# Reading an antibody interface with a RelE/ParE family toxin

The starting design is an antibody Fv that sits mainly on loops and a helix of its target, a RelE/ParE family toxin from a toxin-antitoxin system. Every structure and effect described here comes from computation, not measurement.

Target sequence: MKYTVRLSVAAQRDIDALVDYLVVHAGEPVAQAYIDRLQTFLKGFQSFPKRGTVRSEIRDGLRIVGFERSLSIAFTVKGETVYILRVMSGGQELRLYDE

Starting design: VH: QVELVQSGAEVKKPGESLKISCKGSGYTFTDYYLGWVRQAPGKGLEWMGEIDPEDGEAEYSPSFQGQVTISADKSISTAYLQWSSLKASDTAMYYCARRNEDTNSLDYWGQGTLVTVSS VL: DIALTQPASVSGSPGQSITISCTGTSSNIGDNDDVSWYQQHPGKAPKLMIYEVSKRPSGVSNRFSGSKSGNTASLTISGLQAEDEADYYCSSVELRLAALVFGGGTKLTVL

Co-folded model of the target and the binder:
Amino acid sequence: MKYTVRLSVAAQRDIDALVDYLVVHAGEPVAQAYIDRLQTFLKGFQSFPKRGTVRSEIRDGLRIVGFERSLSIAFTVKGETVYILRVMSGGQELRLYDE
Amino acid sequence: QVELVQSGAEVKKPGESLKISCKGSGYTFTDYYLGWVRQAPGKGLEWMGEIDPEDGEAEYSPSFQGQVTISADKSISTAYLQWSSLKASDTAMYYCARRNEDTNSLDYWGQGTLVTVSS
Amino acid sequence: DIALTQPASVSGSPGQSITISCTGTSSNIGDNDDVSWYQQHPGKAPKLMIYEVSKRPSGVSNRFSGSKSGNTASLTISGLQAEDEADYYCSSVELRLAALVFGGGTKLTVL
Repeated sequence: MKYTVRLSVAAQRDIDALVDYLVVHAGEPVAQAYIDRLQTFLKGFQSFPKRGTVRSEIRDGLRIVGFERSLSIAFTVKGETVYILRVMSGGQELRLYDE
Repeated sequence: QVELVQSGAEVKKPGESLKISCKGSGYTFTDYYLGWVRQAPGKGLEWMGEIDPEDGEAEYSPSFQGQVTISADKSISTAYLQWSSLKASDTAMYYCARRNEDTNSLDYWGQGTLVTVSS
Repeated sequence: DIALTQPASVSGSPGQSITISCTGTSSNIGDNDDVSWYQQHPGKAPKLMIYEVSKRPSGVSNRFSGSKSGNTASLTISGLQAEDEADYYCSSVELRLAALVFGGGTKLTVL
């Protein structure tokens, strides 16, 4: 069974900000290579959706997985869809619920 | 009752082609990925790749990309592992195994197909 | 970093407990809770003993237990019996590749 992968508006903004940062600080070729690897990683959710660490204490069904020791990807699996909620730089605290 | 039944042992020469099979029964064949695992004589288990029988799309471990072809015929609940040109180093036991996508475990295994490639 | 590291062999006496380690990286064990363990007797197909780090399939003895800490998973077999003599393999998902990976295997001898 292949799962559908959907990015939230927040996750799309997180990725856009990451791209902008990488272009400025590392140049377009480095940024493009990094984004290509991230896209390949996100595609892996189609066949391996239930990965990472379950963090139900934060939010029911929440999962966190690392990417290249530089990002934390927050997501949930609902039905046959993986919802990518946030893509956060290393060291960022998870803020997925209203406080 | 879930069962995976593989085709019989093969004795081949280098350069020959080969296609071995794995037939699933007792479950909805298209609901699960079906993987292939190699075990060279006296060696450990190696995941070769898997197929989604619903759309026929296969994924390969980097070590096996371009080395074998994984396919399926969902109308007869059968998956295949195929070589276009066997090498002596392909001598191994080959298992098919069903992947549970909730747990990523290989919960049911075929009995294995021994492939011997020698001149 | 493509394969999980296991000791080549472990031994124990009947009635003792033993532990088999499986060490990987954050991308296969540290960040995942999908570690599995397989038992293989000579000439037989592997059999799933543990999934999701510590869970047992129906019909598997509670003498088998699993855990992990950091990048290392462990299989513990208590009350060793002669029939536990087999090869044991761990596996997990390698997140960088969306692929399964196995450990090199551990031969358990019951003396």

H: and L: mark the binder's heavy and light chains, and unprefixed residues belong to the target. Numbering runs sequentially along each chain.

At the target's N-terminus, H:D52, H:D55 and H:E57 form salt bridges with K2, while H:Y33 and H:E101 lie against M1. F48 nestles among H:R99, H:N104, L:V93, L:A98 and L:L100. Nearby, H:D102 pairs with K50, and L:L95 rests on F41 and R51. Each mutant is made from and compared with the incumbent, the best design so far.

## The N-terminus and the F48 loop

Q: What follows from D to Y at position H:52, E to K at position H:101 and A to Q at position L:99?

A: A predicted gain, and all three replacements enter the incumbent. H:Y52 gives up the salt bridge to K2 but lies against M1 and K2, hydrogen-bonding to their backbone. H:K101 keeps the M1 contact, reaches Y3 and pairs with E80, which glutamate would tend to repel. L:99 only grazes F48, before and after. Elsewhere, H:D102 gains a hydrogen bond to Y3, and H:Y33 shifts from M1 and S47 to K2. This mutant cannot apportion the credit.

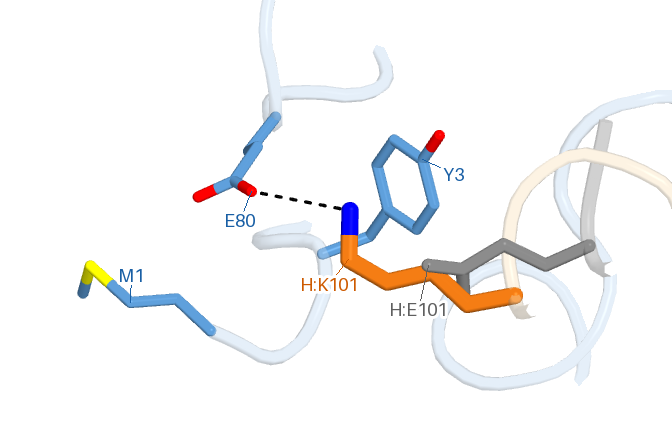
E to K at position H:101, with the old side chain gray, the new one orange and target residues M1, Y3 and E80 blue. Each close-up shows one of several predicted models, with close polar atoms joined by dashes; the text counts only contacts that most of the models share.

Q: How does Y to N at position H:52 fare?

A: Computed binding goes down sharply. The mutant cannot be placed reliably, so its contacts are unknown. Asparagine can hydrogen-bond, but probably cannot cover M1 and K2 as the ring does.

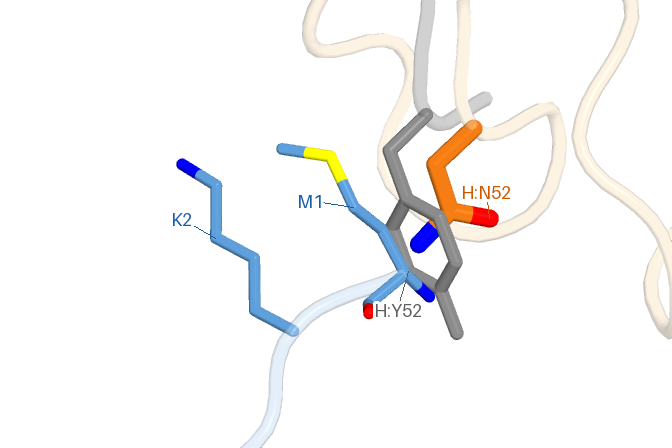
Y to N at position H:52, beside target M1 and K2.

Q: What does D to K at position H:102 do?

A: It brings a large predicted loss, with no dependable binding geometry. Aspartate bonds to Y3 and pairs with K50, whereas lysine would set one positive charge against another.

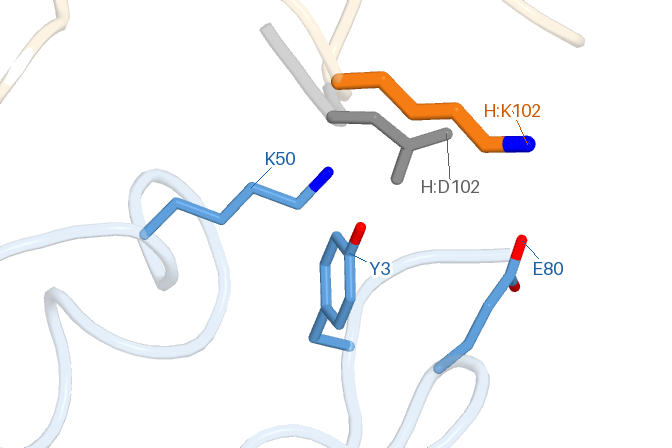
D to K at position H:102, with target Y3, K50 and E80.

Q: What about D to S at position H:31, Y to L at position H:52 and V to D at position L:93?

A: The modelled interface deteriorates badly, and its arrangement becomes uncertain. H:D31 only brushes M1, so likelier causes are losing the H:Y52 ring or bringing a charge against the hydrophobic F48, though neither is isolated.

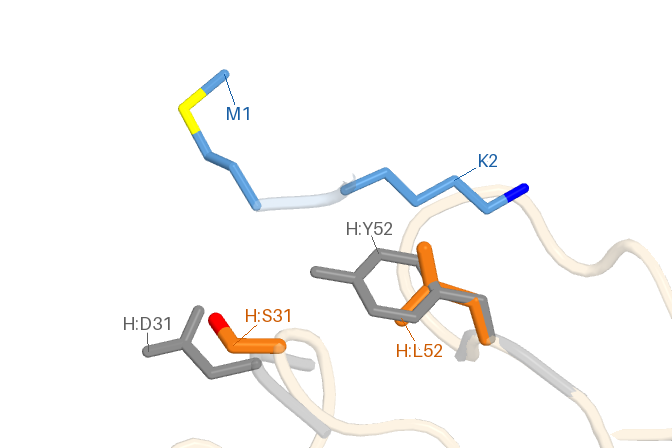
Y to L at position H:52 and D to S at position H:31, overlaid on the incumbent's pose near target M1 and K2.

Q: What comes of Y to D at position H:33, K to T at position H:101 and L to I at position L:95?

A: The predicted effect is negative, and the placement is unreliable. The replacements disturb residues that touch K2, bridge to E80 and cover F41 and R51, respectively. Any could contribute.

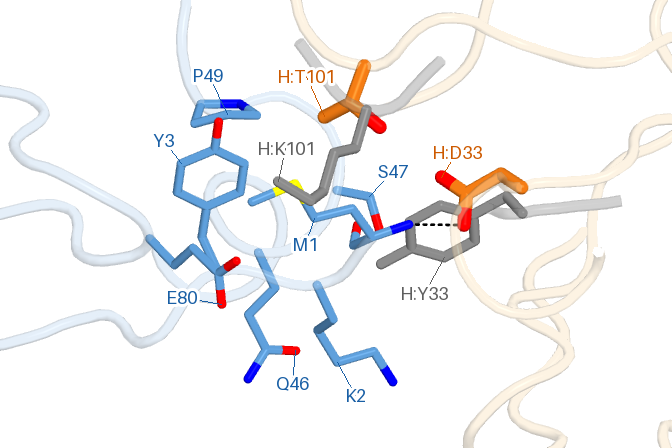
K to T at position H:101 and Y to D at position H:33, with target residues including M1, K2, Y3 and E80.

Q: And Y to T at position H:52, D to S at position H:55 and L to F at position L:95?

A: A large predicted loss follows, without a trustworthy pose. K2 stands to lose both the tyrosine ring and an acidic partner, while phenylalanine may crowd F41 and R51. These effects cannot be separated.

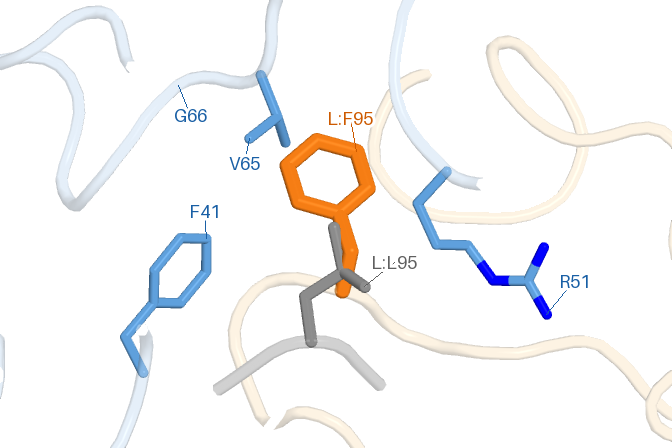
L to F at position L:95, among target F41, R51, V65 and G66.

Q: What happens with N to F at position H:104?

A: Computed binding falls steeply, and no clear arrangement emerges. Asparagine lies against F48. Aromatic rings often pair well, but this crowded spot may lack room for another.

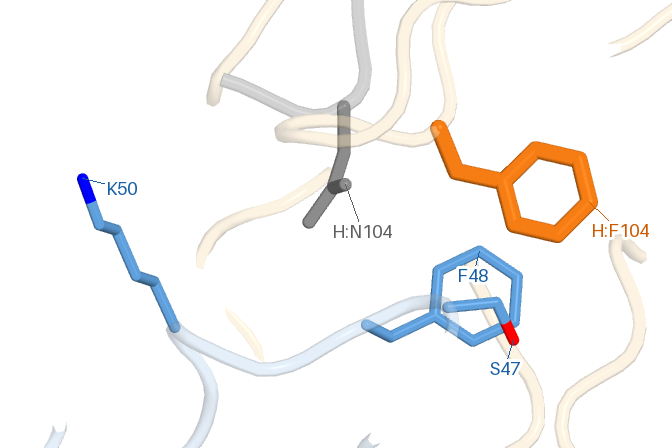
N to F at position H:104, near target S47, F48 and K50.

Q: What if Y to D at position H:52 restores the starting residue?

A: The predicted effect is strongly negative, leaving the pose in doubt. Although aspartate pairs with K2 in the starting design, this reversal shows that the incumbent depends on tyrosine, plausibly for its broad contact and backbone hydrogen bonds.

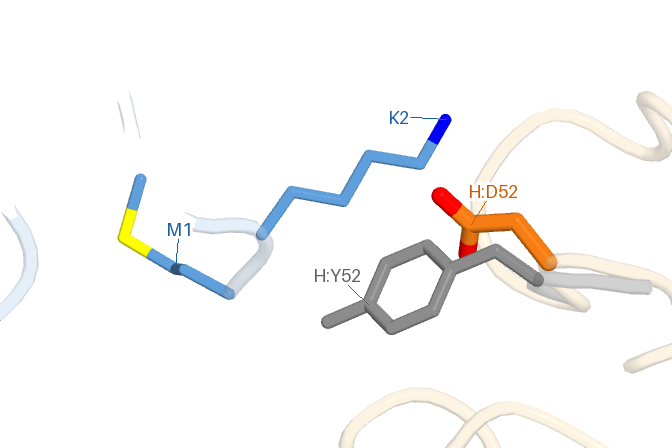
Y to D at position H:52, overlaid on the incumbent's pose beside target M1 and K2.

Q: How does Y to D at position H:33 behave alone?

A: The modelled interface deteriorates severely and has no settled geometry. Losing the ring against K2 may be responsible. The contacts do not explain why the earlier triple mutant containing this replacement suffers less.

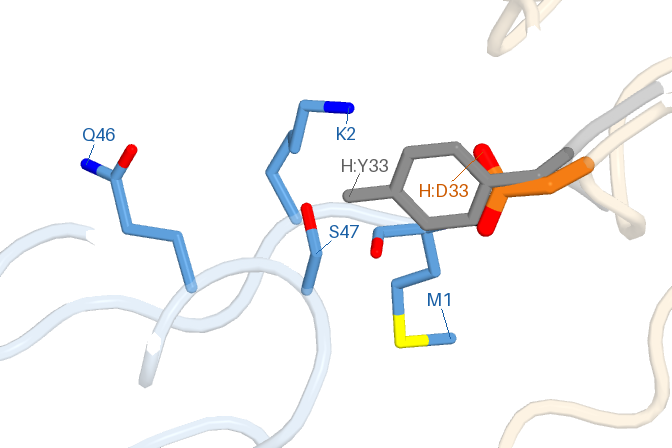
Y to D at position H:33, with target M1, K2, Q46 and S47.

Q: What is the effect of D to W at position H:102?

A: A large predicted loss, with the binder's position unresolved. Like lysine, tryptophan cannot form the salt bridge to K50, which suggests that the negative charge matters. Its bulk may add to the cost.

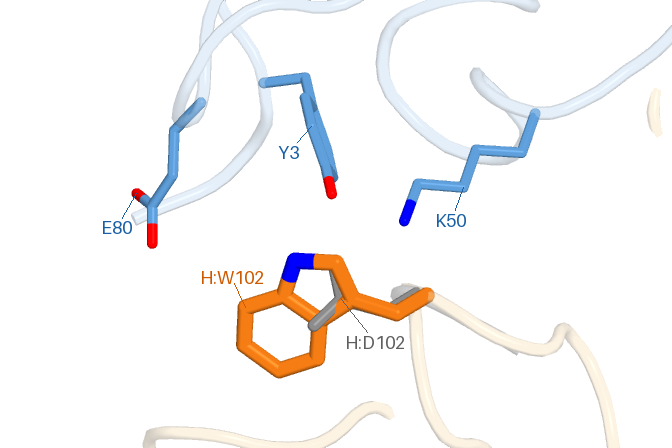
D to W at position H:102, near target Y3, K50 and E80.

Q: Where does Y to R at position H:52 lead?

A: Computed binding drops a long way, and the new contacts cannot be read. Arginine substitutes a flexible, positive side chain for the ring on M1 and K2, and K2 may repel it.

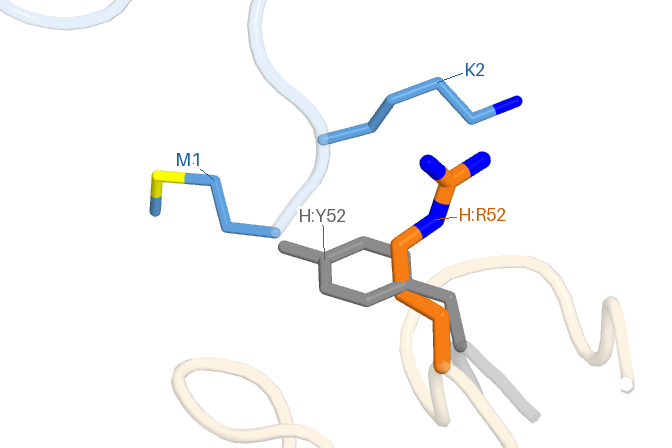
Y to R at position H:52, beside target M1 and K2.

Q: What results from Y to L at position H:52, D to Q at position H:102 and N to L at position H:104?

A: The predicted effect is heavily negative, with no reliable model of the complex. The mutant removes the ring at M1 and K2, neutralizes the partner of K50 and alters a neighbor of F48, so no single cause can be assigned.

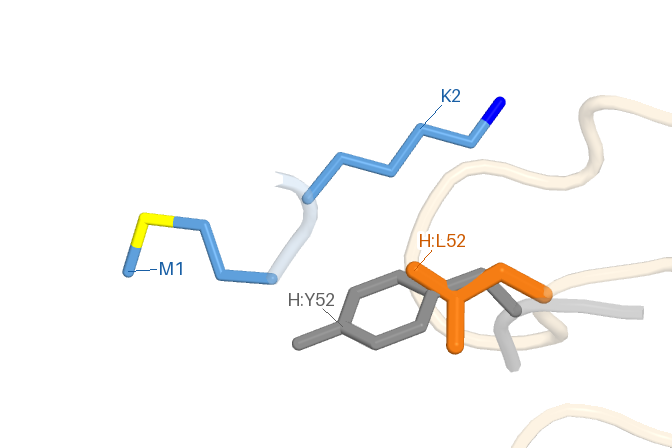
Y to L at position H:52, with target M1 and K2.

## The light chain beside K50

Q: What does N to Y at position L:32 bring?

A: A predicted loss. The incumbent's asparagine only skims K50, whereas tyrosine lies against both F48 and K50. The contacts leave this result unexplained, but they show that touching more of the target need not help.

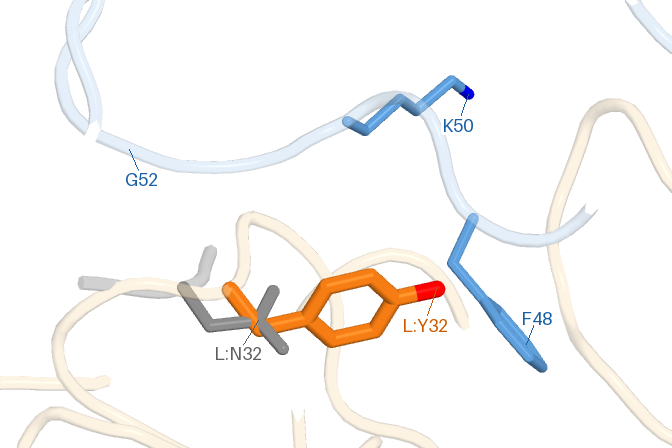
N to Y at position L:32, near target F48, K50 and G52.

Q: What does D to S at position L:34 bring?

A: The modelled interface improves, and L:S34 joins the incumbent. Aspartate has no consistent target contact and serine merely brushes K50, so direct contacts explain little. One possibility is that an unpaired charge is costly to shield from water here.

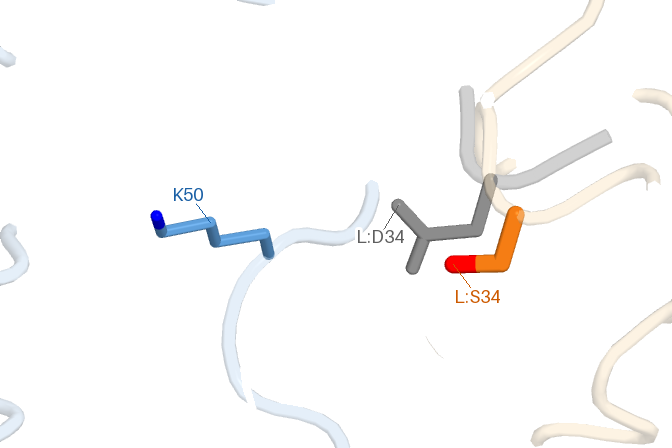
D to S at position L:34, beside target K50.

## The heavy-chain loops around M1 and S47

Q: How does K to N at position H:101 compare?

A: Computed binding goes down. Asparagine hydrogen-bonds to the M1 backbone but gives up lysine's fit against M1 and Y3 and its salt bridge to E80. H:Y52 also loses its hydrogen bond to M1. New contacts from H:D31 to M1, H:Y33 to S47 and L:A98 to G44 apparently do not compensate.

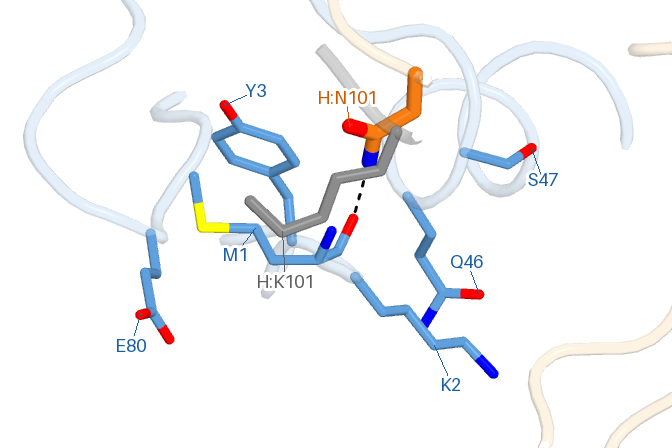
K to N at position H:101, with target residues including M1, Y3 and E80.

Q: What about R to Y at position H:99?

A: The predicted loss is large, and the pose is uncertain. Arginine both lies against F48 and hydrogen-bonds to the S47 backbone, a combination that a stiffer tyrosine may be unable to reproduce.

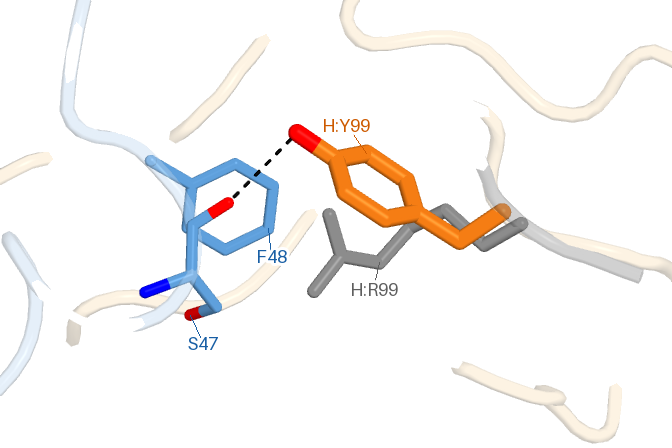
R to Y at position H:99, near target S47 and F48.

Q: What does Y to R at position H:52 do with L:S34 present?

A: The modelled interface again deteriorates sharply, with no credible placement. The light-chain serine does not seem to reduce the reliance on tyrosine at M1 and K2.

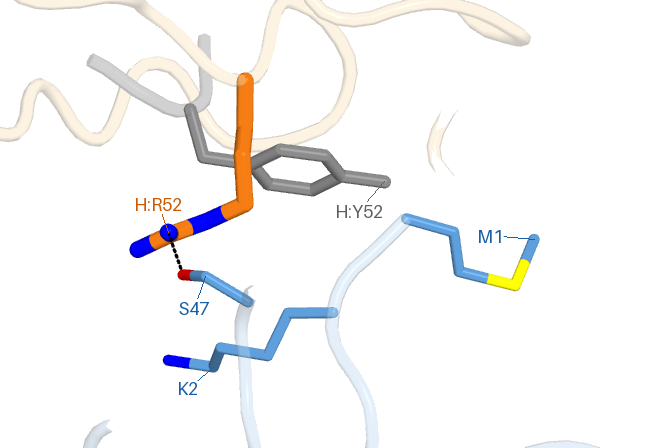
Y to R at position H:52, with target M1, K2 and S47.

## The light chain near G52

Q: What follows from D to Q at position L:31?

A: Computed binding goes up, and L:Q31 enters the incumbent. The backbone-to-backbone hydrogen bond with G52 remains, while glutamine also meets V65 and hydrogen-bonds to the G66 backbone. Its greater length and ability to donate hydrogen bonds probably suit this strand. H:K101 also gains a hydrogen bond to the M1 backbone.

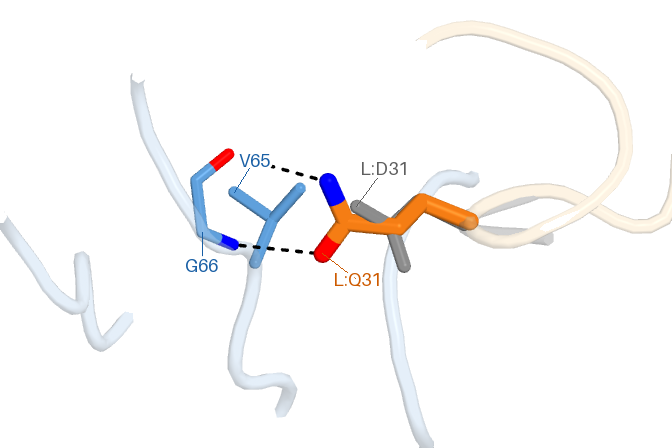
D to Q at position L:31, beside target V65 and G66.

## The whole interface

The best design carries H:Y52, H:K101, L:Q31, L:S34 and L:Q99, together a large predicted gain over the start. The contribution of L:Q99 is never isolated.

Final design: VH: QVELVQSGAEVKKPGESLKISCKGSGYTFTDYYLGWVRQAPGKGLEWMGEIYPEDGEAEYSPSFQGQVTISADKSISTAYLQWSSLKASDTAMYYCARRNKDTNSLDYWGQGTLVTVSS VL: DIALTQPASVSGSPGQSITISCTGTSSNIGQNDSVSWYQQHPGKAPKLMIYEVSKRPSGVSNRFSGSKSGNTASLTISGLQAEDEADYYCSSVELRLAQLVFGGGTKLTVL

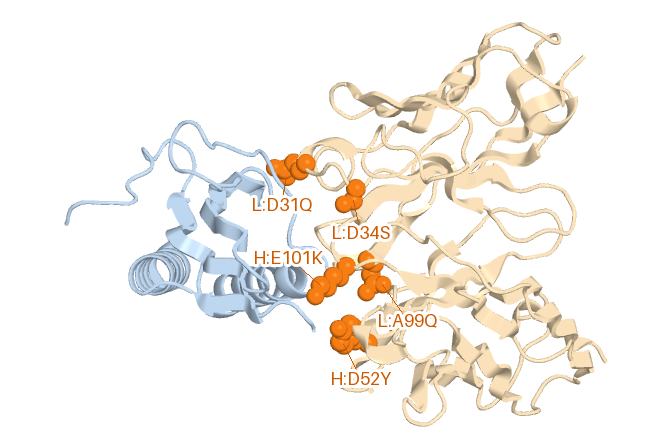
The final complex, with the target pale blue, the binder pale orange and side chains that differ from the start as orange spheres.

At the target's N-terminus, the predictions favor tyrosines at H:52 and H:33, alongside the acidic H:D55 and H:E57 around K2. They also favor matched charges, with lysine at H:101 for E80 and aspartate at H:102 for K50.

Around F48, they favor keeping H:R99 and the compact H:N104. The nonpolar L:V93, L:A98 and L:L100 complete that site, and L:L95 covers F41 and R51, though none of these is varied alone. At the light-chain edge, neutral polar residues are preferred: glutamine at L:31 to reach V65 and G66, and a small serine at L:34.

The predictions argue against replacing either tyrosine, breaking the charge pairs at H:101 and H:102, or adding aromatic bulk near F48 at H:99, H:104 or L:32.